# A nanobody against the chromophore lyase CpcS/CpeS

A tryptophan sits in a loop of our target, the chromophore lyase CpcS/CpeS, with several nanobody side chains gathered around it. Every structure and outcome here is a computer prediction, untested by experiment.

Here is the target: MVIVKHVTEFFEQSFGRWRSQRSGHHLAFSHFEEVRSTIDIEPLTAADPAVAELCHRYGVSAEAITHPFRMRWQGESDWEENATFEGSTVLVPVPDPGDATRGKLLRDQGYAETVAAVGEYAFGPDGTFVLFTDYERASAEERIWFATPNVRFRVSLIRTRDGAGVTTASFSSEIRALAK

And here is the starting nanobody: EVQLVESGGGLVQPGGSLRLSCAASGRTSGIYMMAWFRQAPGQEREFVAGILVKRGKPLYADSVRGRFTNSRDNSKNTLYLQMNSLRAEDTAVYYCAAEEDNPLRRWMGFFVFTYWGQGTLVTVSS

Numbering runs sequentially along each chain, not by an antibody scheme. That tryptophan is the target's Trp79, met by the binder's CDR2 and CDR3 loops. CDR3 also reaches across the target's strands.

We compare each design with the reference, the best so far. Mutated residues are the binder's, and their contact partners are the target's.

## L59N/W107K

Leu59, in CDR2, rests on His31 and Trp79. Trp107, in CDR3, lies against Ile39, Met71 and Trp73, its backbone hydrogen-bonded to Arg22. In the L59N/W107K variant, predicted binding is far weaker than in the reference.

The pose shifts. Asn59 only grazes the target, while Lys107 keeps Arg22 and Trp73 but sits near the positive Arg154. Lost hydrophobic packing and charge repulsion may both contribute.

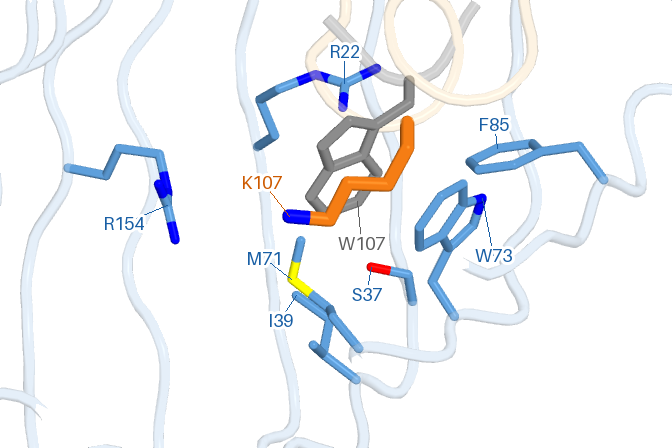
W107K near the target's Trp73 and Arg154, with the old side chain gray, the new one orange and target residues blue. Each close-up shows one of several predicted models, with close polar atoms joined by dashes; the text goes by what most predictions agree on, which may be fewer bonds.

## M108W/F111Y

In CDR3, Met108 touches Tyr135, and Phe111 touches Phe29 and Trp79. Swap in M108W/F111Y and we get a weaker predicted binder.

Trp108 moves to the target's Tyr111. The binder's new tyrosine hydrogen-bonds to Glu33, but its Gly109 loses a backbone bond to His26. Perhaps the added bulk displaces the loop.

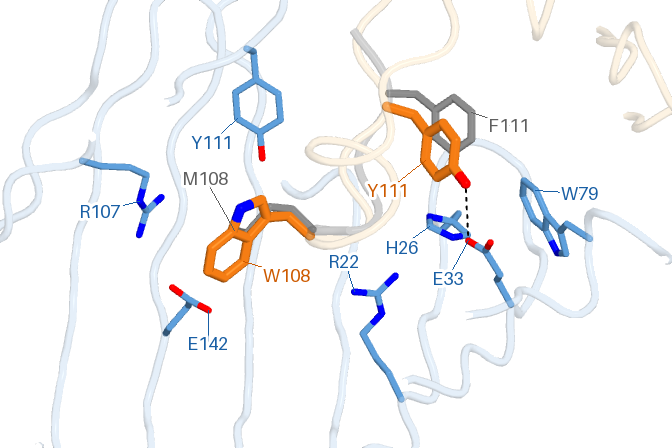
M108W and F111Y, with the target's His26, Glu33, Trp79 and Tyr111.

## L59I

We return to Leu59, against His31 and Trp79. In the modelled complex, L59I binds about as favorably as the reference.

Isoleucine keeps both partners and reaches Phe29. An equally large hydrophobic side chain apparently serves, but we keep leucine.

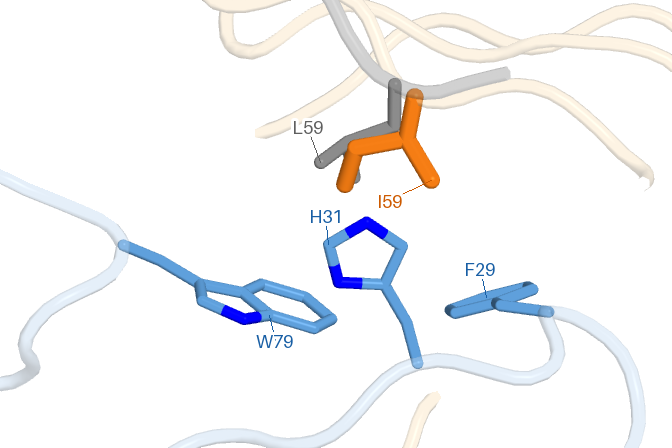
L59I beside the target's Phe29, His31 and Trp79.

## P103Y/T114E

Let's talk about P103Y/T114E, in CDR3. Pro103 touches the target's Tyr111, and Thr114 has no steady partner. The pair leaves predicted binding about the same.

Tyr103 settles on Trp73 instead, and Glu114 merely brushes Arg137. This looks like an even trade, and neither mutation is kept.

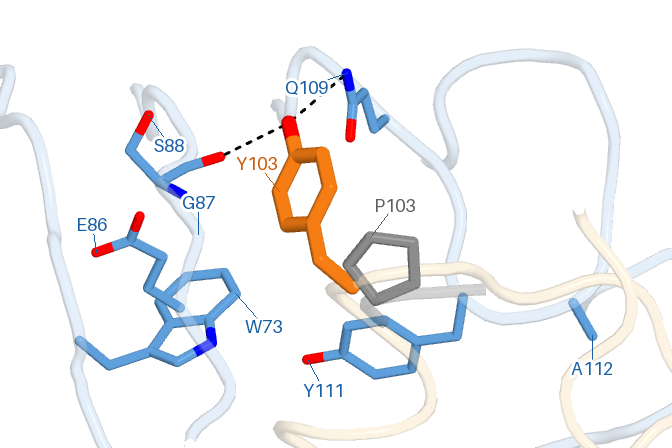
P103Y with the target's Trp73 and Tyr111.

## L104W

Leu104, in CDR3, leans on the target's Arg107. In the L104W variant, the computed association is stronger than in the reference.

Tryptophan keeps that contact, adds Met71, Trp73, Thr89 and Tyr111, and both touches and hydrogen-bonds to Tyr135. Its broad ring probably fills space that leucine leaves empty. This becomes our reference.

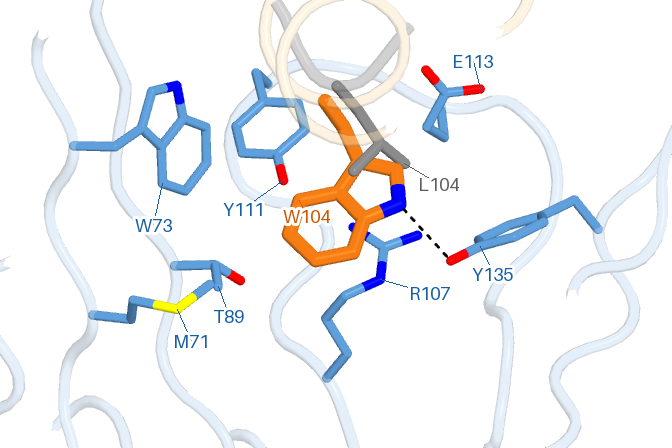
L104W among the target's Met71, Trp73, Thr89, Arg107, Tyr111 and Tyr135.

## R106H

Arg106, in CDR3, lies on Phe85 and bonds to Arg22 through its backbone. Swap in R106H and the binder is expected to hold more weakly.

Histidine preserves both contacts, but the binder's Trp104 loses Met71 and Tyr135. The cost may therefore arise elsewhere in the loop.

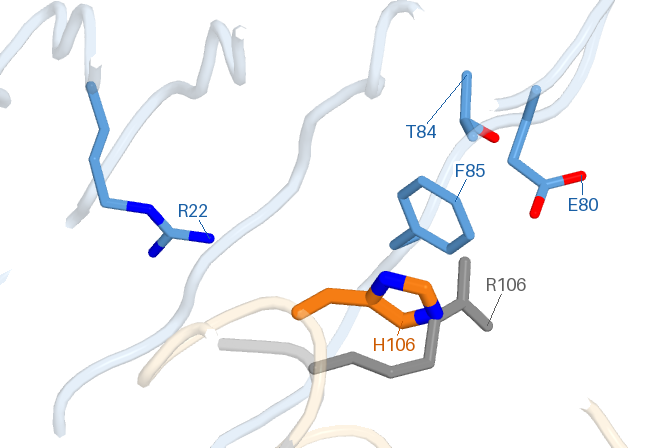
R106H near the target's Arg22 and Phe85.

## L59V

Again we take Leu59, on His31 and Trp79. In the modelled complex, L59V binds less favorably than the reference.

Valine touches the same partners, while the binder's Tyr32 and Trp104 each lose a contact. One carbon smaller than leucine or isoleucine, it may fill the space less well.

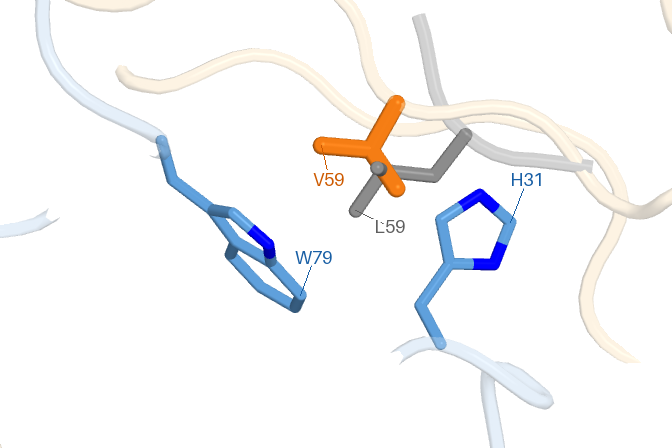
L59V beside the target's His31 and Trp79.

## F111V/F113A

Let's talk about F111V/F113A. Both CDR3 rings press on Phe29, and Phe111 also meets His26 and Trp79. The pair greatly hurts predicted binding.

Val111 no longer reaches Trp79, and Ala113 leaves Phe29. Dismantling this aromatic cluster is the likely cost, though we cannot divide it between the mutations.

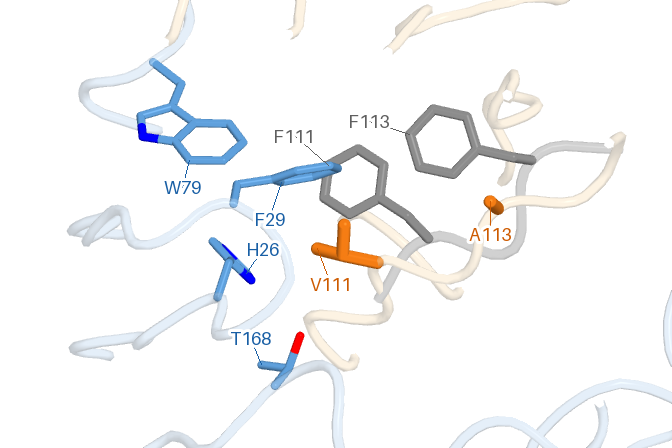
F111V and F113A, with the target's His26, Phe29 and Trp79.

## F111P

Now we change only Phe111, with its partners His26, Phe29 and Trp79. In the F111P variant, the predicted hold is far weaker than in the reference.

Proline retains just Phe29, and other CDR3 contacts disappear too. It both removes the aromatic ring and constrains the backbone, and either could matter.

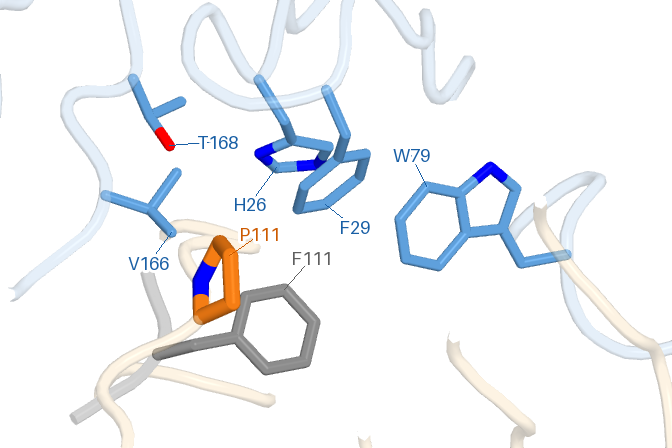
F111P near the target's His26, Phe29 and Trp79.

## R55A/N102L

Arg55, in CDR2, lies along Trp79, Glu80 and Glu81, hydrogen-bonding to that loop's backbone. Asn102, in CDR3, skims Tyr111 and Glu113. Swap in R55A/N102L and predicted binding stays much like the reference's.

Ala55 touches only Glu80, and Leu102 finds Ala112. Either the arginine's bonds contribute little or leucine compensates. The reference stands.

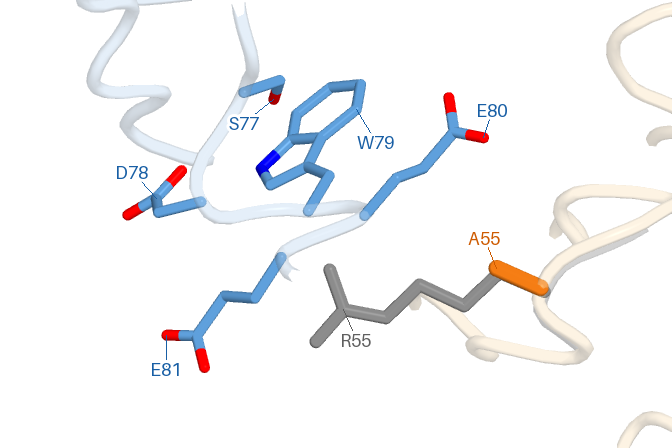
R55A beside the target's Trp79, Glu80 and Glu81.

## R55L/F110W

Here Arg55, on that same loop, changes alongside CDR3's Phe110, which contacts Tyr135, Ala138 and Ile158. In the modelled complex, R55L/F110W binds less favorably than the reference.

Leu55 keeps only Glu80, as alanine did. Trp110 finds no new partners, and the binder's Trp104 loses Met71. Crowding at 110 is plausible, but not isolated.

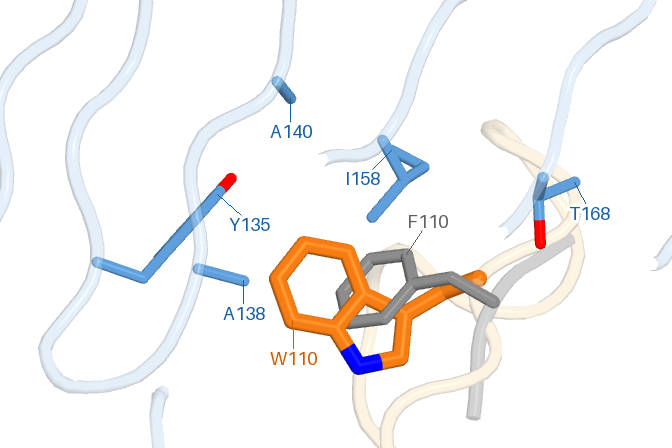
F110W against the target's Tyr135, Ala138 and Ile158.

## L52R/R105S

Let's talk about L52R/R105S. Leu52, in CDR2, rests on Trp79, while Arg105, in CDR3, just grazes Glu113. The pair hurts predicted binding.

Arg52 keeps Trp79 and forms salt bridges with Glu33 and Glu80, while Ser105 has no steady contact. The contacts don't readily explain this, though stripping water from charged groups can cancel a salt bridge's benefit.

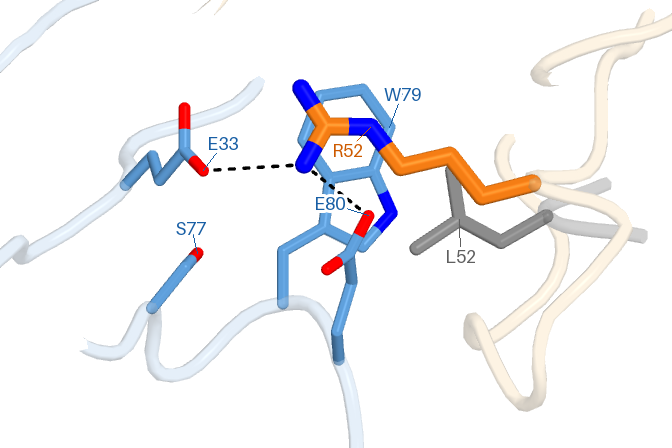
L52R among the target's Glu33, Trp79 and Glu80.

## F113G

Phe113 lies against Phe29. In the F113G variant, the computed interaction is far weaker than in the reference.

Glycine gives up that contact, and the binder's Arg106 lets go of Arg22 and Phe85. The ring may brace CDR3, whereas flexible glycine may loosen it.

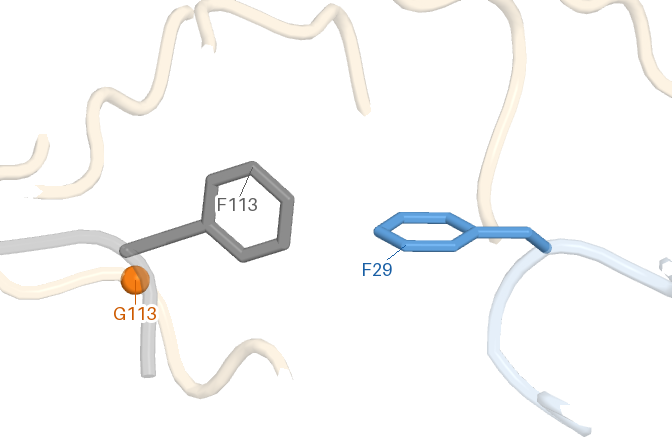
F113G beside the target's Phe29.

## W107V/F111R

Trp107 covers Ile39, Met71 and Trp73, and Phe111 meets His26, Phe29 and Trp79. Swap in W107V/F111R and we get a much weaker predicted binder.

The pose shifts. Val107 touches only Trp73 and loses the backbone bond to Arg22. Arg111 keeps Phe29 and pairs with Glu33, which seemingly cannot repay the packing lost at both positions.

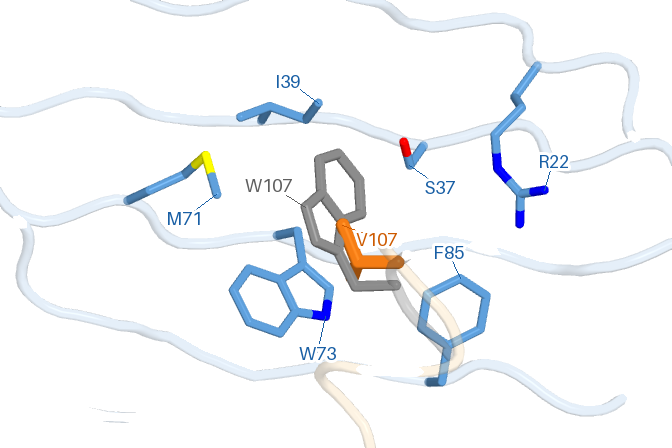
W107V with the target's Arg22, Ile39, Met71 and Trp73.

## K57L/W107L

Lys57, in CDR2, touches Trp79, and Trp107 has its Arg22 bond and its contacts with Ile39, Met71 and Trp73. In the modelled complex, K57L/W107L binds more favorably than the reference.

Leu57 stays on Trp79. Leu107 trades Met71 for Phe85 and keeps the rest. The binder's Pro103 gains a backbone bond to Trp73, and its framework Phe37 reaches Ala164 and Val166. The two leucines may let the nanobody settle closer, though we cannot credit either alone. This becomes our reference.

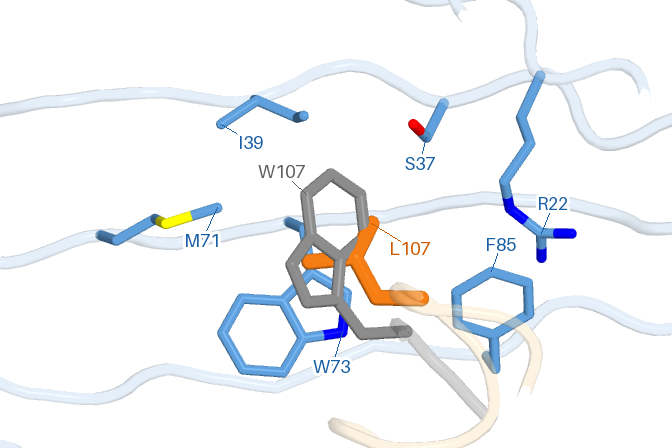
W107L among the target's Arg22, Ile39, Trp73 and Phe85.

## L59R

Let's talk about L59R. Leu59 now touches Phe29 as well as His31 and Trp79. The mutation hurts predicted binding.

Arginine loses Phe29, and the binder's Phe113 loses Val166. A charged side chain probably suits this aromatic patch poorly.

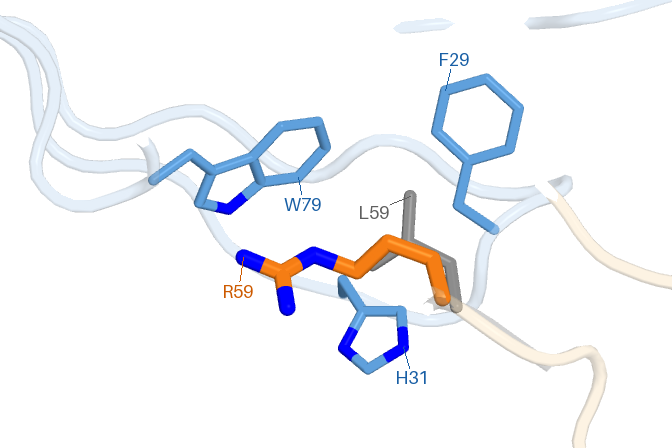
L59R near the target's Phe29, His31 and Trp79.

## T114D

The binder's Thr114 lightly brushes Arg137. In the T114D variant, predicted binding is about as strong as in the reference.

Aspartate forms a salt bridge with Arg137, but the binder's Arg105 now sits near that same positive charge, and its Phe113 leaves Phe29 and Val166. These effects may cancel, and we keep threonine.

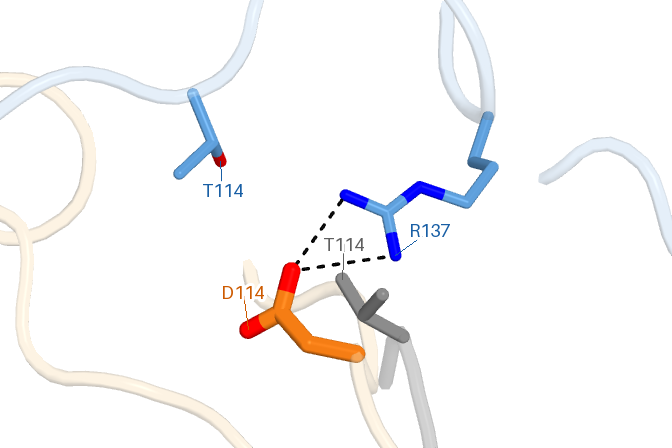
T114D with the target's Arg137 and Thr114.

## What this target wants

The best design overall carries K57L/L104W/W107L. Its modelled interface is confident, and it is predicted to bind far better than the start.

Here is its sequence: EVQLVESGGGLVQPGGSLRLSCAASGRTSGIYMMAWFRQAPGQEREFVAGILVKRGLPLYADSVRGRFTNSRDNSKNTLYLQMNSLRAEDTAVYYCAAEEDNPWRRLMGFFVFTYWGQGTLVTVSS

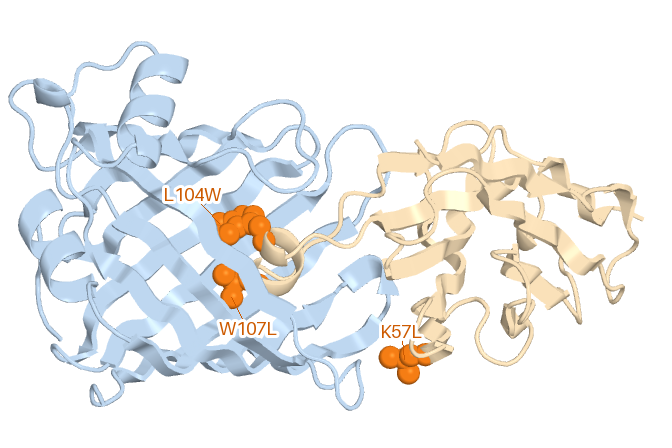
The final complex, target pale blue and binder pale orange, with side chains that differ from the start as orange spheres.

The predictions favor hydrophobic packing on two patches. Around the target's Phe29 and Trp79, they favor phenylalanine at binder positions 111 and 113, leucine or isoleucine at 59, and leucines at 52 and 57.

Across the target's strands, they favor tryptophan at binder position 104, between Trp73 and Tyr135, and leucine at 107 (tested only alongside Leu57), with its backbone bonded to Arg22. They also support retaining the binder's Arg106 and, more tentatively, Met108 and Phe110.

They disfavor shrinking the rings at 111 and 113, placing valine or arginine at 59, and probably putting charge at 107. Above all, they caution against trading hydrophobic packing for salt bridges: no design that adds one at a mutated position is predicted to bind better.